Q: The target is a Rieske domain-containing protein from Cyanophyceae: MTEFIKVTKLSAVSPGTMQVVEVGDIRLLLVNLDGEIYALATQCPHQDGPLEQGTLWGDKIECPWHHYLYDVRTGANVYPRNVYPSDLTELERDLQPVRCYLSRAIGDEIFVSIEGDSR

The starting minibinder is: QSFAESEYGYRSPEYQRVFAEIIDEAVRRGYSREEAERLLREFRRFLREDDVPIPPSMLRYEFFRFARHLRAEAAAQ

Modelled complex:
Amino acid sequence: MTEFIKVTKLSAVSPGTMQVVEVGDIRLLLVNLDGEIYALATQCPHQDGPLEQGTLWGDKIECPWHHYLYDVRTGANVYPRNVYPSDLTELERDLQPVRCYLSRAIGDEIFVSIEGDSR
Amino acid sequence: QSFAESEYGYRSPEYQRVFAEIIDEAVRRGYSREEAERLLREFRRFLREDDVPIPPSMLRYEFFRFARHLRAEAAAQ
Repeated sequence: MTEFIKVTKLSAVSPGTMQVVEVGDIRLLLVNLDGEIYALATQCPHQDGPLEQGTLWGDKIECPWHHYLYDVRTGANVYPRNVYPSDLTELERDLQPVRCYLSRAIGDEIFVSIEGDSR
Repeated sequence: QSFAESEYGYRSPEYQRVFAEIIDEAVRRGYSREEAERLLREFRRFLREDDVPIPPSMLRYEFFRFARHLRAEAAAQ
């Protein structure tokens, strides 16, 4: 059974913004896309850059260190994967997705699952 | 809605500014203005048709990489 933990209020995370929350010993990045909450790891999988210091471009988040771009909903590397050959093994190591956490907004409460799969 | 159509994507003022800077930079590098504008139209078409989000900070680098590849493909045919 997936455990959901209350982390903050939806009204505290305005649409088009992101906010760091701490759940136990884990730091999560909450992103509000048009009222839908997504939860991501704060560390860029490329070289651990701080995603919370990055920039949102609609539903894409840019890491400030090397400007890698990730899909907020899925964590997938969008850039530079979308401009490099997909068959290079070394690039796959550098192009790993950001870890996502299950998140829900119920009323004015945001819940996340720190055990959970991306969804 | 695609990145190309969003207000935070290629239609945004920040992206428009970078596209204009790319033309000026290409002219400084020896492209004619007409050729730079043609290559940028091709680049923007590629970005739109394949829904290829690139952050503003990397657009210049990717444009010139695209332009070099396009010329290399033309020469190989």

All structures and binding effects here are model predictions, not experimental findings.

What do the binder swaps Y15E and E62A do?

A: They are predicted to be strongly deleterious. Binder Tyr15, in helix 1, only grazes target Trp57, but binder Glu62, in helix 3, hydrogen-bonds to target Tyr79 and rests against it and Val83. Alanine cannot make that side-chain bond, which may be why this design has no reliable placement. The start remains the reference.

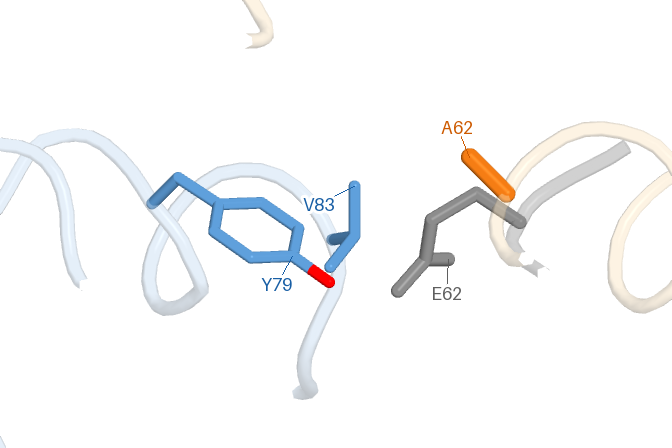
E62A, overlaid on the reference pose near target Tyr79 and Val83, with the old side chain gray, the new one orange and target residues blue. The close-ups each come from a single predicted structure, whose polar contacts are dashed; only those that persist from model to model count as bonds in the text.

Q: What about V52Y, P53N and R65V?

A: The modelled interface deteriorates sharply. In the reference, binder loop residues Val52 and Pro53 touch target Asn82 and Val78 respectively, while Arg65 in binder helix 3 hydrogen-bonds to the backbone of target Val83. Valine cannot replace that bond, but the new pose is uncertain and no swap can be singled out.

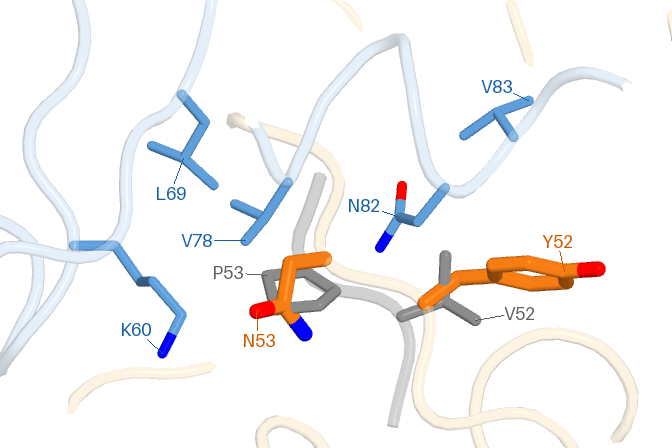
P53N and V52Y near target Val78, Asn82 and Val83.

Q: How do P53F, P55L and M58S fare?

A: That design is far inferior by the score. Binder Pro55 nestles against target Glu62, Leu69 and Tyr79, and binder Met58 against target His67 and Tyr79. Replacing two prolines may loosen the loop, while serine offers little nonpolar surface. No dependable pose emerges.

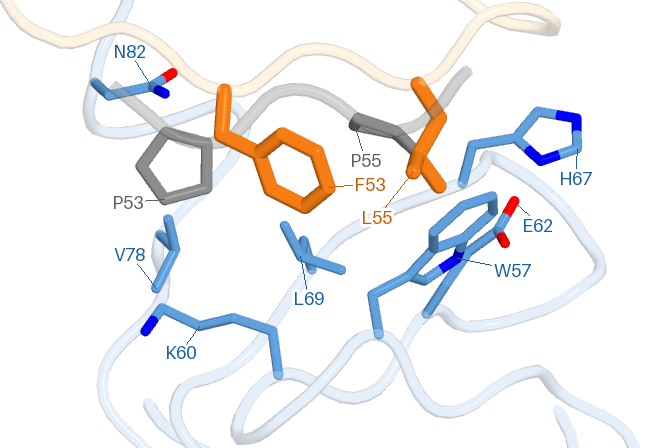
P53F and P55L near target Glu62, Leu69 and Val78.

Q: And P53I with E62D?

A: The pair is predicted to be deleterious. Binder Ile53 touches target Leu69 as well as Val78, but loses the backbone hydrogen bond to target Asn82. The shorter binder Asp62 still bonds to target Tyr79, yet no longer reaches Val83. Either loss could outweigh the added contact.

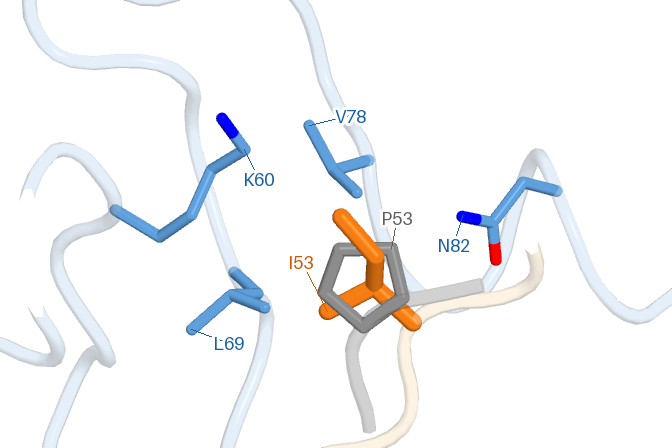
P53I near target Leu69, Val78 and Asn82.

Q: What happens with Y8D and V52N?

A: The modelled interface deteriorates. Binder loop residue Tyr8 lies against target Trp57 and Gly58, and binder Val52 against target Asn82. More polar replacements may suit these contacts less well, though the new placement is too uncertain to tell.

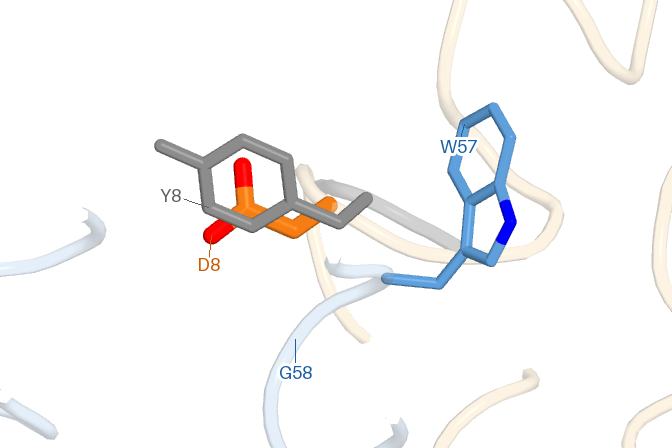
Y8D near target Trp57 and Gly58.

Q: What follows from Y15A, M58A and E62A?

A: They are predicted to be highly deleterious, and the binder has no clear pose. Its Met58 and Glu62 both engage target Tyr79 in the reference, so trimming them to methyl groups probably strips support from that ring.

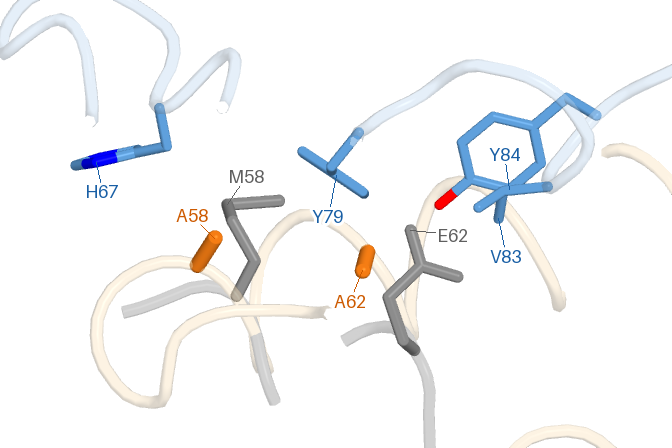
M58A and E62A near target His67, Tyr79 and Val83.

Q: How about P53F with E62A?

A: By the score, this is much inferior. A bulky ring replaces the compact binder proline beside target Val78, and the carboxylate that bonds to target Tyr79 is removed. Either could matter, and the new contacts cannot be reliably assigned.

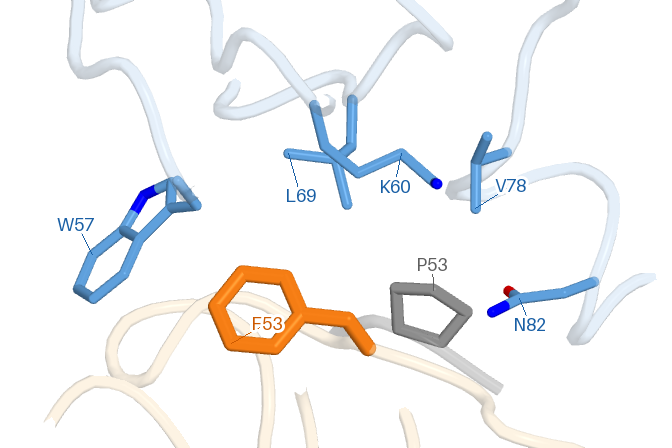
P53F near target Lys60, Val78 and Asn82.

Q: What do F3Y, S57E and R65Y give?

A: The modelled interface deteriorates greatly, leaving no trustworthy pose. Binder Phe3 normally meets target Trp57 and Lys60, and binder Ser57 hydrogen-bonds to target Glu62 and His67. A glutamate replacing that serine could repel target Glu62, while binder Tyr65 may not reproduce arginine's bond to target Val83.

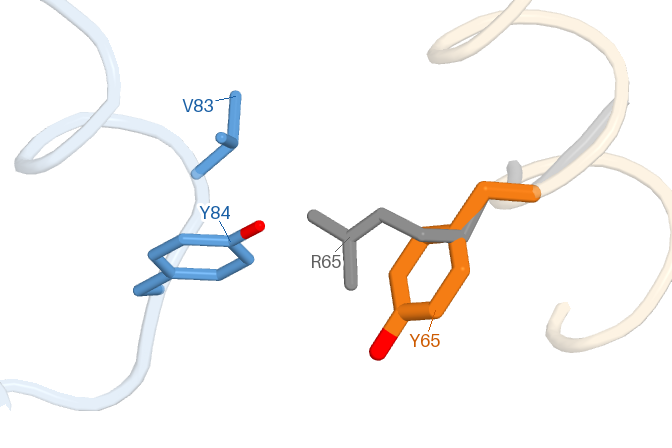
R65Y, overlaid on the reference pose near target Val83 and Tyr84.

Q: And Y8G with P53A?

A: This pair is predicted to be beneficial, and the design becomes the reference. Binder Gly8 trades the ring contacts with target Trp57 and Gly58 for a backbone-to-backbone hydrogen bond with Gly58, perhaps because glycine lets the loop approach closely. Binder Ala53 touches target Lys60 instead of Val78 and keeps the backbone bond to Asn82. Their contributions cannot be separated.

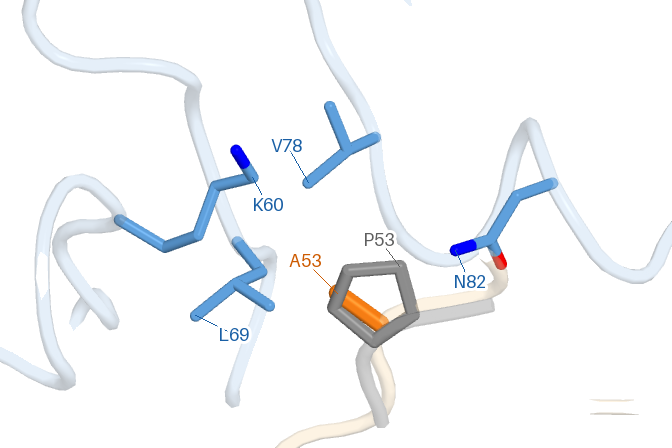
P53A near target Lys60, Val78 and Asn82.

Q: What about E7P and Y15A?

A: The design is superior by the score, so both swaps carry forward. Binder position 7 has no lasting target contact before or after. Binder Ala15 loses the contact Tyr15 makes with target Trp57, and binder Val52 and Ala53 stop resting against target Asn82 and Lys60 respectively. These losses do not explain the gain, though proline might usefully stiffen the loop.

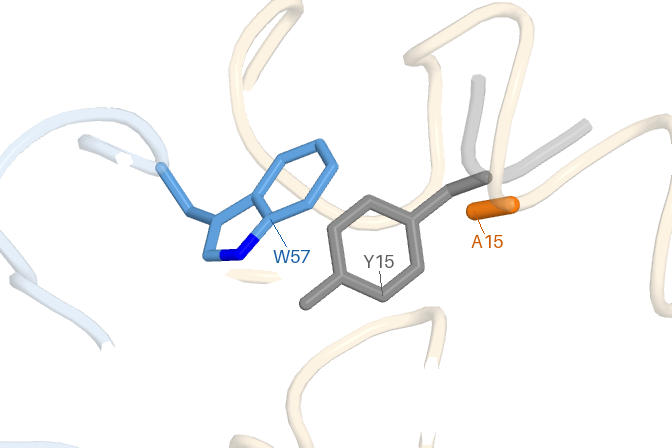
Y15A near target Trp57.

Q: How do A53W and R65V compare?

A: They are predicted to be strongly deleterious. Binder Trp53 reaches target Lys60 and Val78 and retains the bond to Asn82, but binder Val65 loses arginine's bond to target Val83. Binder Phe3 also leaves target Lys60, and binder Gly8 loses its bond to target Gly58. The added bulk apparently cannot compensate.

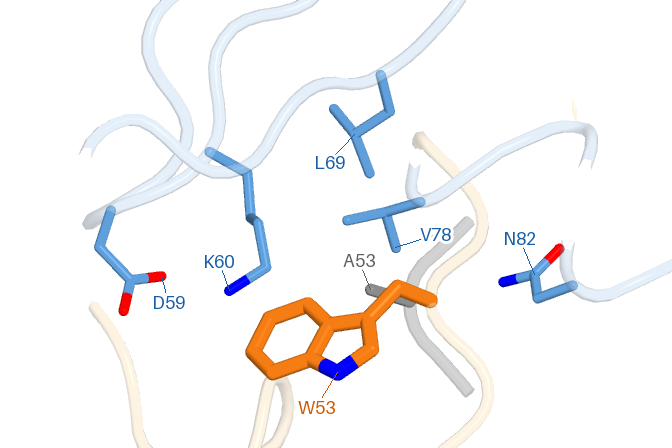
A53W near target Lys60, Val78 and Asn82.

Q: What comes of A15V, V27I and A72E?

A: The result is inferior by the score. These binder positions, in helices 1 and 3, make no persistent target contact in either form. The bond between binder Gly8 and target Gly58 disappears, suggesting an indirect effect.

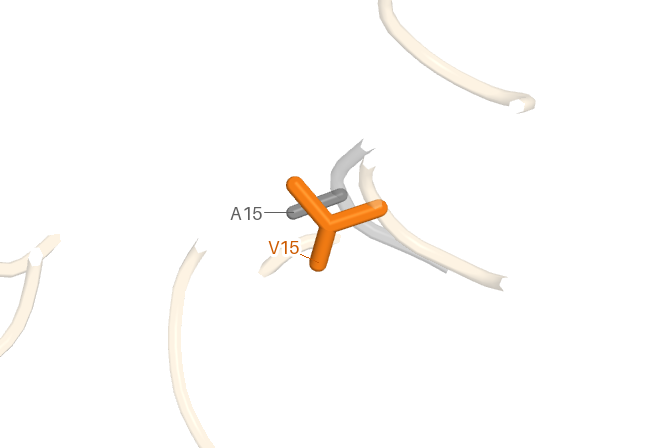
A15V, with no target residue close enough to draw.

Q: And A15V, V27I and L39F?

A: The modelled interface improves, making this the reference. None of the three, including Phe39 in binder helix 2, steadily touches the target. However, binder Gln1 gains backbone hydrogen bonds to target Asp34 and Asp59 and contact with Gly58. Meanwhile, binder Gly8 loses its bond to target Gly58, and binder Glu14 leaves target Trp57. The previous design shares A15V and V27I, so the difference lies in adding L39F, omitting A72E, or both, perhaps through altered helix packing.

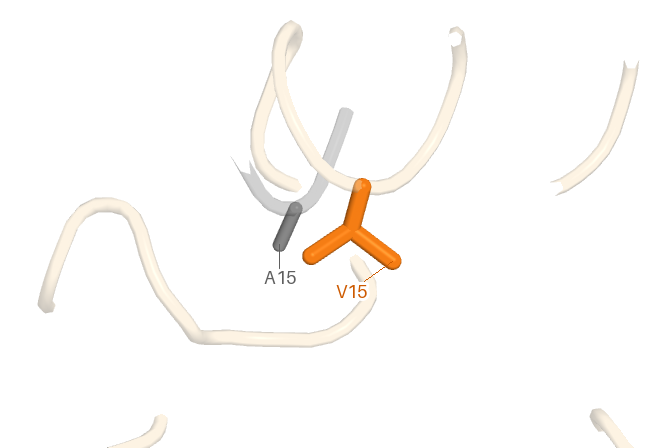
A15V, with no target residue near enough to show.

Q: What is the effect of F3Y and M58Y?

A: They are predicted to be severely deleterious. In the reference, binder Phe3 fits against target Trp57, Lys60 and Leu69, and binder Met58 against target His67 and Tyr79. An added hydroxyl at the first site or a rigid ring at the second may fit poorly, but no reliable pose shows which.

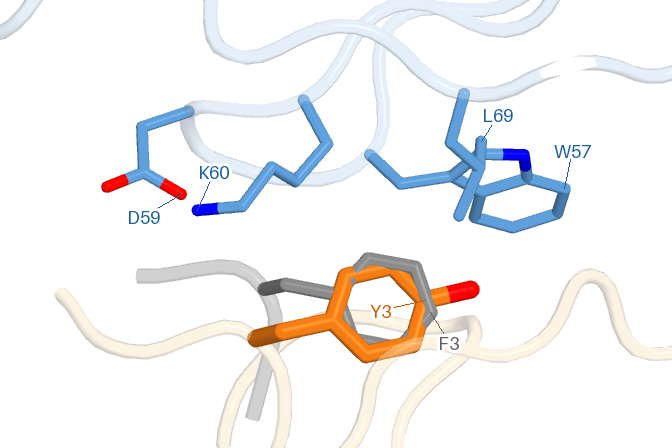
F3Y near target Trp57, Lys60 and Leu69.

Q: How about S2R with E62M?

A: This design is far inferior by the score, and its placement is unresolved. Binder Ser2 only skims target Gly58 and Asp59, whereas binder Glu62 hydrogen-bonds to target Tyr79. Methionine offers length without the carboxylate, a plausible cost, although S2R may contribute.

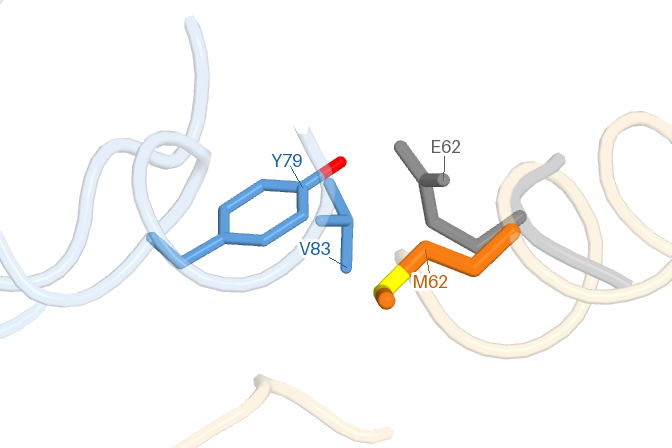
E62M, overlaid on the reference pose near target Tyr79 and Val83.

Q: What do F3L, V52W and R65N do?

A: The modelled interface deteriorates markedly. Binder Leu3 keeps contact with target Trp57 but loses Lys60, Leu69 and the backbone bond to Asp59. The short binder Asn65 loses the bond to target Val83 and only brushes Tyr84. Binder Trp52 reaches target Val83, but the contacts of binder Gln1 vanish.

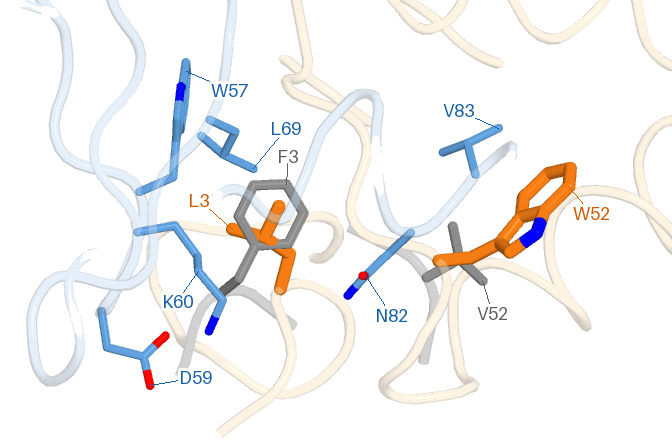
F3L and V52W near target Trp57, Lys60, Leu69 and Val83.

Q: And V52F with Y61A?

A: The pair is predicted to be strongly deleterious. Binder Phe52 meets target Asn82 more fully than valine does, while binder Ala61, in helix 3, loses a faint contact with target Tyr79. These local changes hardly explain the drop, but binder Gln1 again loses its contacts, suggesting a wider shift.

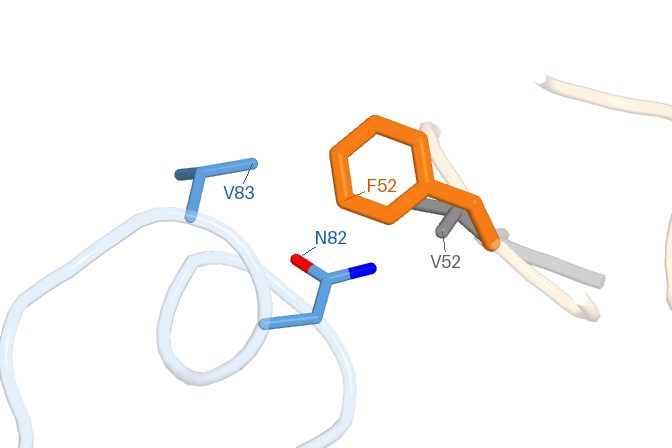
V52F near target Asn82 and Val83.

Q: Which design is best overall?

A: The one carrying E7P, Y8G, Y15V, V27I, L39F and P53A. It is far superior to the start by the score, with a confidently predicted interface: QSFAESPGGYRSPEVQRVFAEIIDEAIRRGYSREEAERFLREFRRFLREDDVAIPPSMLRYEFFRFARHLRAEAAAQ

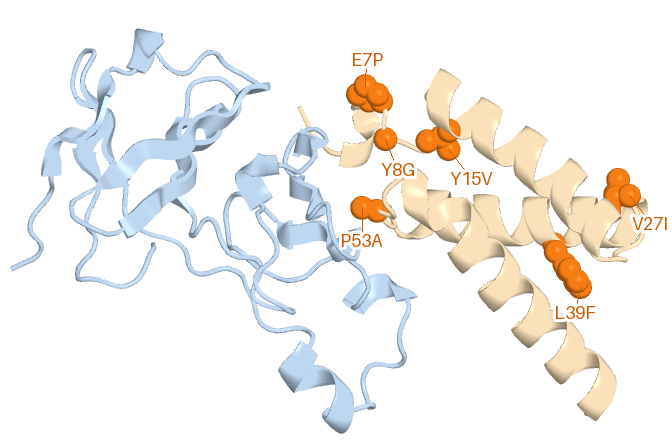
The whole final complex, with the target pale blue, the binder pale orange and side chains that differ from the start as orange spheres.

Q: What does this target want from a binder?

A: The predictions favor nonpolar contact around target Trp57 and Tyr79, supported by hydrogen bonds. Binder Phe3, Ser6, Pro7 and Pro56 meet the tryptophan, while binder Ile54, Pro55 and Met58 meet the tyrosine.

In binder helix 3, they favor a small hydroxyl at Ser57 for target Glu62 and His67, a flexible nonpolar chain at Met58, a carboxylate at binder Glu62 for target Tyr79, and a long donor at Arg65 for the backbone of target Val83. They also favor backbone bonds from binder Gln1 and Phe3 to target Asp59, and from a small binder residue at 53 to target Asn82.

They disfavor designs that put bulky residues at binder positions 52 or 53, or replace binder Phe3, Met58, Glu62 or Arg65. Because the swaps all come in groups, each positional preference remains an inference.